The target was a CASTOR ACT domain-containing protein from Actinomycetota, with the sequence: MLHLDLLPEPYAVCRLPAGSPVPAELLPDSSRPGARARSAAGDERSAPLTSITWTPAETSVICRADLAPAGAVVETGWRCLRVAGPLDLALTGILASVASPLAEARVNIFAFSTYDTDYVLVPSVRLAEAVAALTAAGHRVTNL

The starting design was a 75-residue minibinder, with the sequence: NELEVNPLRDDGKDQRIFFERDERGKVLWTAILEADEGSDILTARVKAGDRRRTLEFPRDASDEEIADRIREALR

The site combined a target helix, running from Leu127 to Ala136, with a neighboring strand bearing Arg140, Val141 and Asn143. The binder faced it mainly with residues from four strands. All structures and binding effects here were computed, and experiments might show otherwise. Each trial mutated the best design so far, called the parent sequence, and was ranked against it.

Trial 1 made the mutation Q15Y in the binder's second strand, where Gln15 only grazed target Ala128. Following this change, the target was predicted to be bound better than by the parent sequence. Tyr15 packed against Ala128, suggesting that an aromatic ring covered this small nonpolar side chain better than a flexible amide did. Q15Y was carried forward.

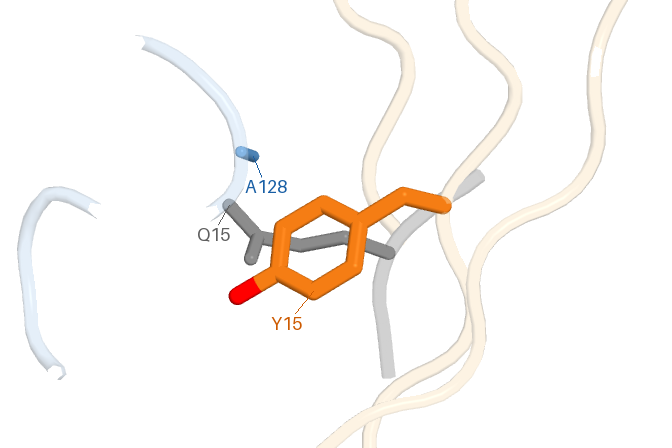
Q15Y beside target Ala128, with the old side chain in gray, the new one in orange and the target in blue. Throughout, dashed lines are the polar contacts of just the one model drawn; the discussion ignores those that don't recur across predictions.

Trial 2 introduced R45L in the fourth strand, where Arg45 lay against target Glu129 and formed a salt bridge with it. Predicted affinity was reduced, and the mutation was set aside. No reliable bound structure emerged, plausibly because leucine offered no positive charge to pair with the carboxylate.

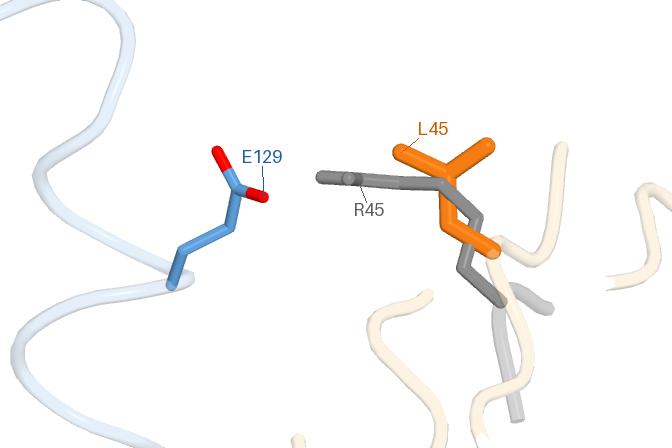
R45L shown with target Glu129.

Trial 3 placed R9D in the first strand, where Arg9 made a backbone hydrogen bond to target Asn143. Modelled binding trailed that of the parent sequence, so arginine stayed. The variant could not be placed with confidence. Aspartate's low strand propensity or reversed charge may have mattered, but a backbone contact alone did not explain the result.

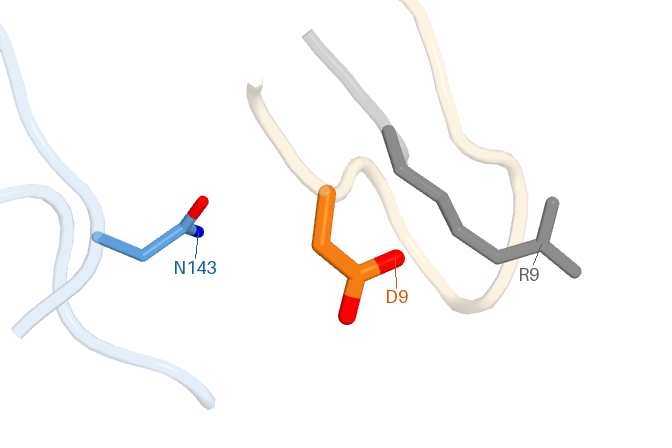
R9D shown with target Asn143.

Trial 4 combined L8F, F19W and R45V across three strands. Binder Leu8 had touched target Ala128 and Val131, Phe19 had covered target Ala132, Thr135 and Ala136, and Arg45 had paired with target Glu129. The variant was expected to bind worse than the parent sequence and was dropped. Its bound arrangement was uncertain. Crowding by the larger rings and loss of the salt bridge were both possible causes, which this trial could not separate.

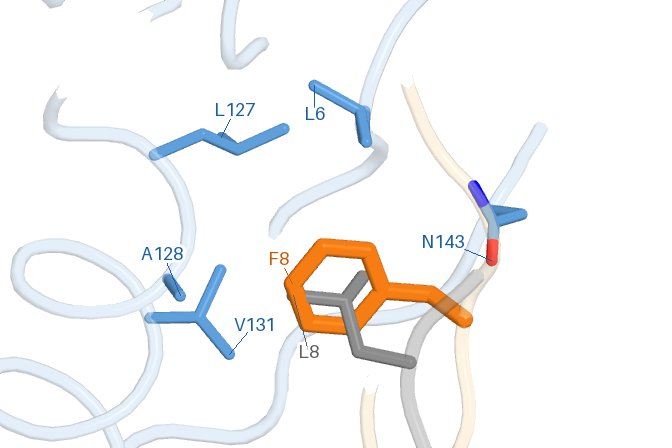
L8F shown with target Leu6, Leu127, Ala128, Val131 and Asn143.

Trial 5 tested R45H, again replacing the binder's salt-bridge partner for target Glu129. Computed affinity fell, and Arg45 was retained. No dependable complex was obtained. Histidine is polar, but shorter than arginine and mostly uncharged at neutral pH, so all the replacements at this position were consistent with a need for reach and positive charge.

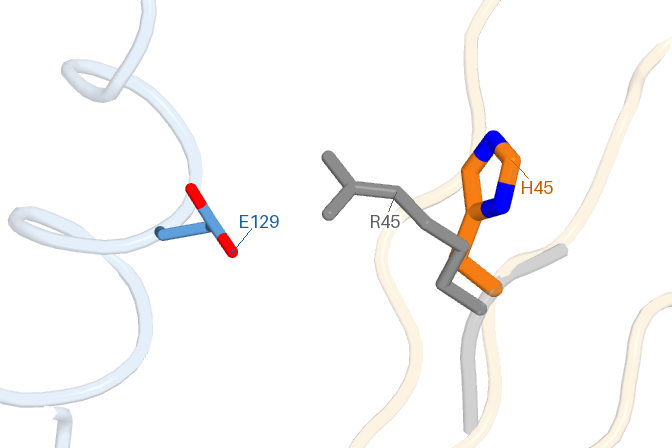
R45H shown with target Glu129.

Trial 6 made I32L in the third strand, where Ile32 rested on target Ala128, Glu129 and Ala132. Predicted binding fell short of that of the parent sequence, which was kept. Leu32 still met Ala128 and Glu129 but lost Ala132. Because the two side chains are isomers, the likely cause was shape, with isoleucine's branch near the backbone fitting the helix better.

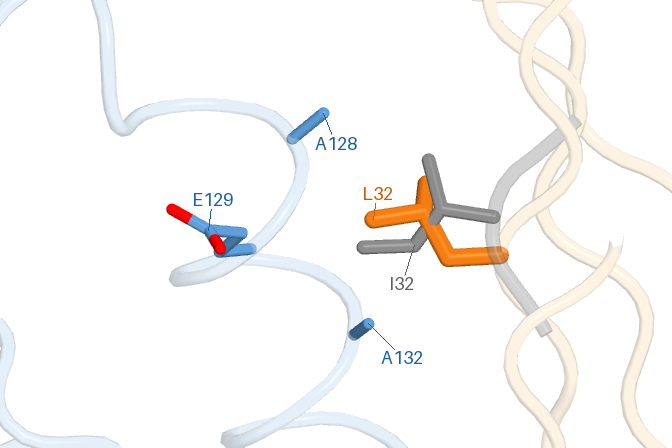
I32L shown with target Ala128, Glu129 and Ala132.

Trial 7 introduced F19V in the second strand, where Phe19 spanned target Ala132, Thr135 and Ala136. The target was now predicted to be bound far better than by the parent sequence. Val19 retained the contacts with Thr135 and Ala136. In the binder's first strand, Glu4 settled against target Thr135, while Asn6 gained hydrogen bonds to that threonine and to the backbone of target Val141. Removing the bulky ring may have let the sheet seat more closely. F19V was carried forward.

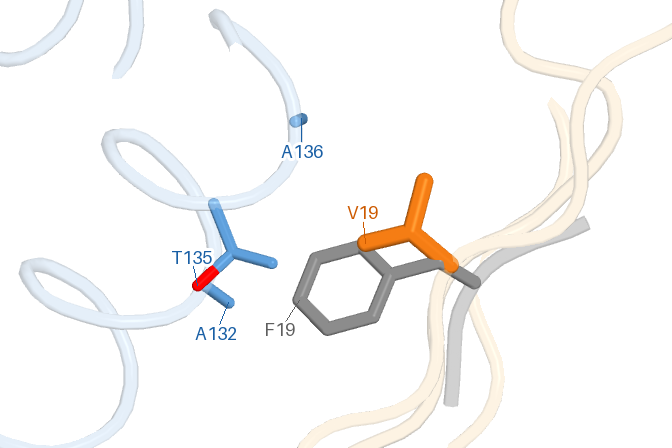
F19V shown with target Ala132, Thr135 and Ala136.

Trial 8 combined V5I, V19A and T30L, one in each of the first three strands. Binder Val5 had made a backbone hydrogen bond to target Arg140, Val19 had rested on target Thr135 and Ala136, and Thr30 had just reached that alanine. Predicted affinity was greatly reduced, and the set was rejected. The binder shifted on the target: Ile5 had no stable contact, Ala19 only brushed Thr135, and Leu30 pressed on target Ala132, Thr135 and Ala136. The larger leucine may have displaced the sheet, although no mutation was isolated.

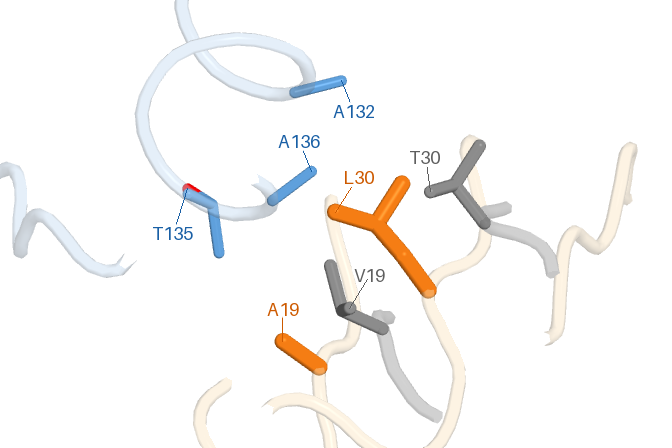
T30L and V19A shown with target Ala132, Thr135 and Ala136.

Trial 9 made E4L in the first strand, where Glu4 touched target Thr135 and formed a salt bridge with target Arg140. Modelled binding resembled that of the parent sequence, so the mutation was not adopted. Leu4 preserved the Thr135 contact without the charge, suggesting that this salt bridge was dispensable or was offset by repacking nearby.

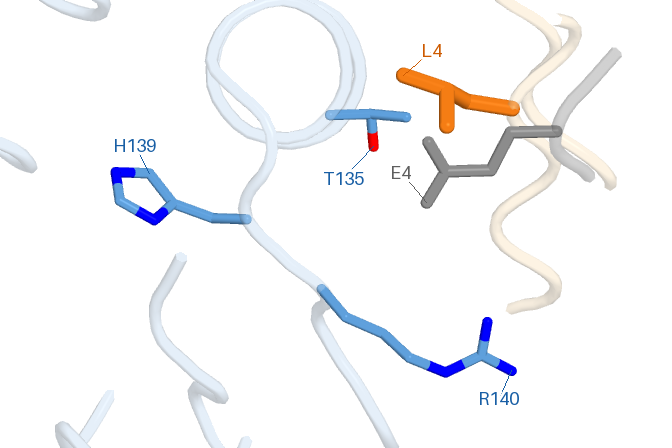
E4L shown with target Thr135, His139 and Arg140.

Trial 10 placed D11E in a binder loop, where Asp11 had no persistent contact with the target. The variant was expected to bind about as well as the parent sequence, which remained in place. Glu11 just reached target Ser124. Lengthening a peripheral side chain while keeping its charge apparently mattered little.

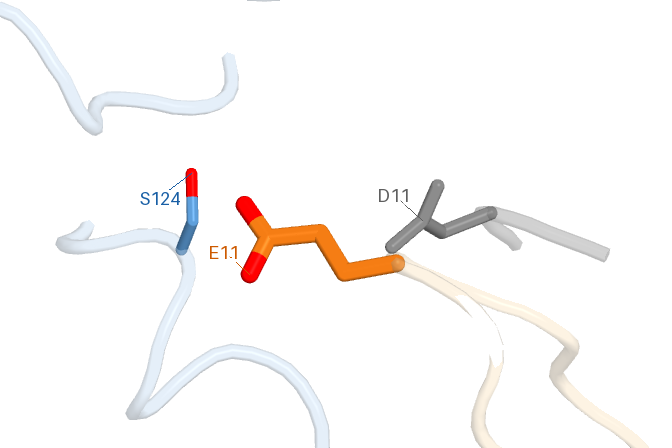
D11E shown with target Ser124.

Trial 11 tested E4D, shortening the binder glutamate that contacted target Thr135 and Arg140. Computed affinity was essentially unchanged, and Glu4 stayed. Asp4 kept the salt bridge but lost the packing, the reverse of Leu4. Together, the two variants implied that either interaction could be given up at little cost.

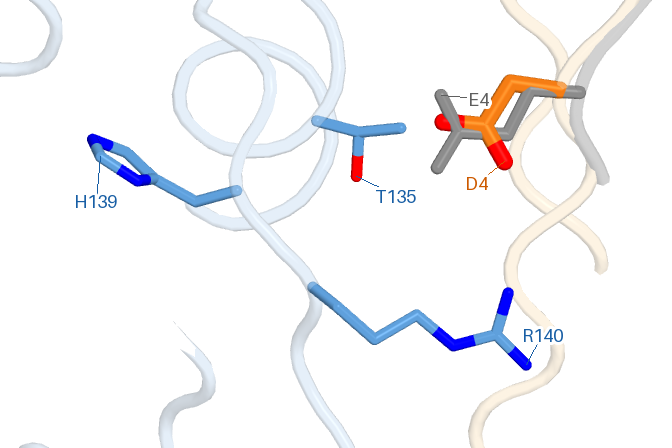
E4D shown with target Thr135, His139 and Arg140.

Trial 12 introduced L8A in the first strand, where Leu8 nestled against target Leu6 and Val131. Predicted binding lagged far behind that of the parent sequence, and leucine was retained. The variant had no convincing placement on the target. A methyl group was probably too small to cover this hydrophobic patch between strand and helix.

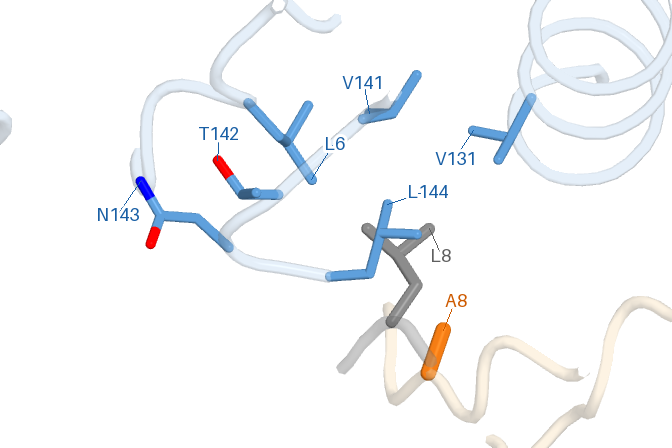
L8A shown with target Leu6, Val131 and Val141 through Leu144.

Trial 13 made V5F in the same strand, where Val5 formed a backbone hydrogen bond to target Arg140. Following the mutation, the target was predicted to be bound less well, so valine stayed. Phe5 only skimmed Arg140, and the hydrogen bond was gone. Valine favors an extended backbone and may have helped position the strand, though the similarly branched isoleucine had not preserved that bond amid the other changes of trial 8.

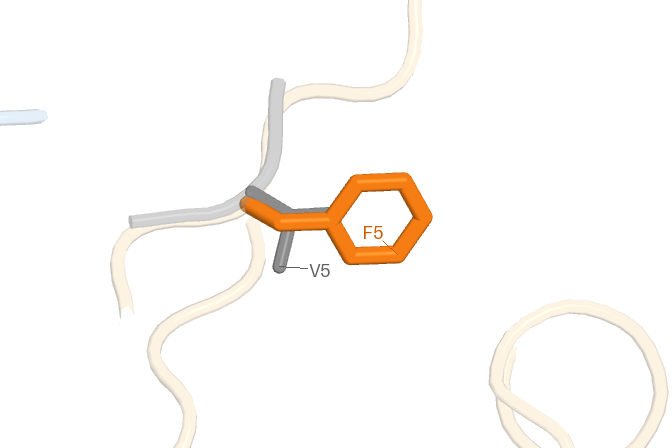
V5F, with no target residue near enough to be drawn.

Trial 14 placed R21M in the second strand, where Arg21 hydrogen-bonded to the backbone of target Thr135 and Ala136. Modelled affinity decreased, and the mutation was discarded. Met21 made only glancing contact with Ala136, and the salt bridge from binder Arg45 to target Glu129 also disappeared. Arginine probably suited the exposed carbonyls at the end of the helix, to which a methionine side chain cannot donate hydrogen bonds.

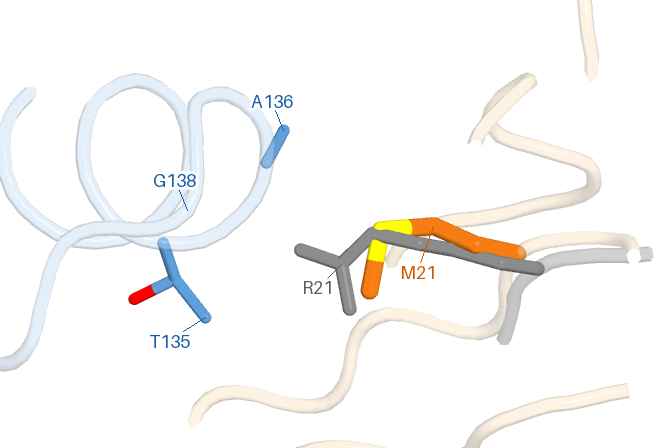
R21M shown with target Thr135, Ala136 and Gly138.

Trial 15 combined D10T in the first strand with D14E and V19A in the second. Binder Asp10 had formed a salt bridge with target Arg79 and touched target Leu127, Asp14 had lacked a lasting contact, and Val19 had lain on target Thr135 and Ala136. Predicted binding surpassed that of the parent sequence, and all three mutations were carried forward.

Thr10 kept the Leu127 contact and hydrogen-bonded to the backbone of target Ser124, while Glu14 remained unengaged and Ala19 lightly touched Thr135. Binder Glu2 paired with target Arg140, and binder Asn6 and the Pro7 backbone gained hydrogen bonds to target Asn143, as Arg9 lost its own. Threonine's hydroxyl and preference for strands may have supported this arrangement, but the gain could be assigned only to the set.

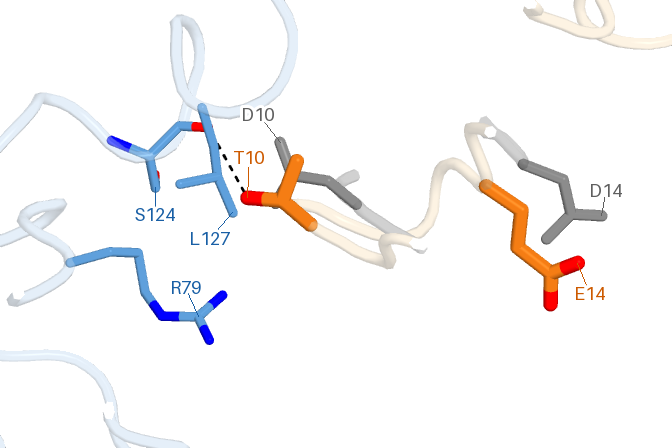
D10T and D14E shown with target Arg79, Ser124 and Leu127, with the old binder laid onto the new pose.

Trial 16 tested I32V in the third strand, where Ile32 still contacted target Ala128, Glu129 and Ala132. The variant was expected to bind worse than the parent sequence and was not kept. Val32 scarcely reached the two alanines, and the first strand lost hydrogen bonds to target Val141 and Asn143. Taken with I32L, this suggested that both the length and the branching of isoleucine mattered.

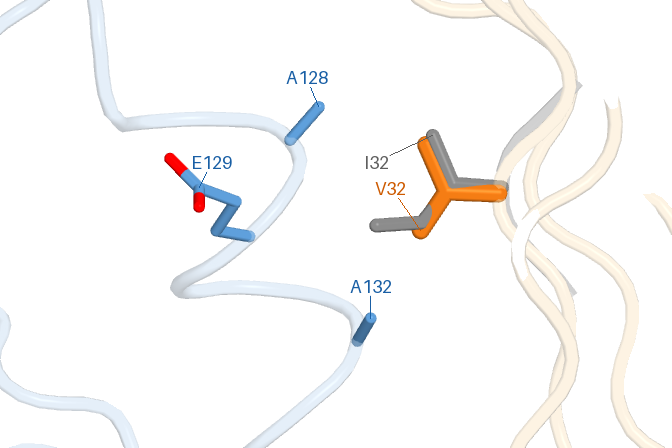
I32V shown with target Ala128, Glu129 and Ala132.

The best design was that of trial 15, which differed from the start by D10T, D14E, Q15Y and F19A and was predicted to bind far better. Its sequence was: NELEVNPLRTDGKEYRIFAERDERGKVLWTAILEADEGSDILTARVKAGDRRRTLEFPRDASDEEIADRIREALR

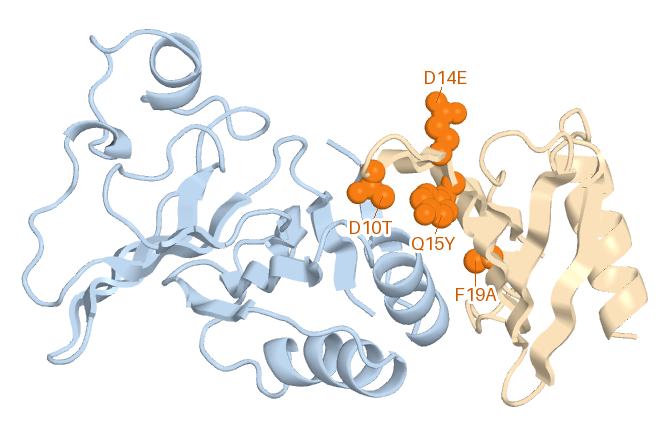
The final complex, with the target in pale blue, the binder in pale orange and the side chains that differ from the start as orange spheres.

Overall, the predictions favored closely fitted nonpolar side chains against the target helix. These were leucine at binder position 8 against target Val131, tyrosine at 15 over target Ala128, and isoleucine at 32 across target Ala128, Glu129 and Ala132. Binder Ile17 also lay on the helix but was never varied. Position 19 favored something smaller than phenylalanine, with valine supported on its own and alanine only in one combination.

Around this core, the predictions favored arginine at binder position 45 to pair with target Glu129, and arginine at 21 to bond with the target backbone near the helix end. They also favored a first strand hydrogen-bonded to target Val141 and Asn143, with binder Val5 and Arg9 retained and Thr10 included as part of a set. Binder positions 4 and 11 tolerated the substitutions tried. The changes to avoid were truncating Leu8, reshaping Ile32, placing a large ring at 5 or 19, putting aspartate at 9, and exchanging Arg21 or Arg45 for a neutral side chain.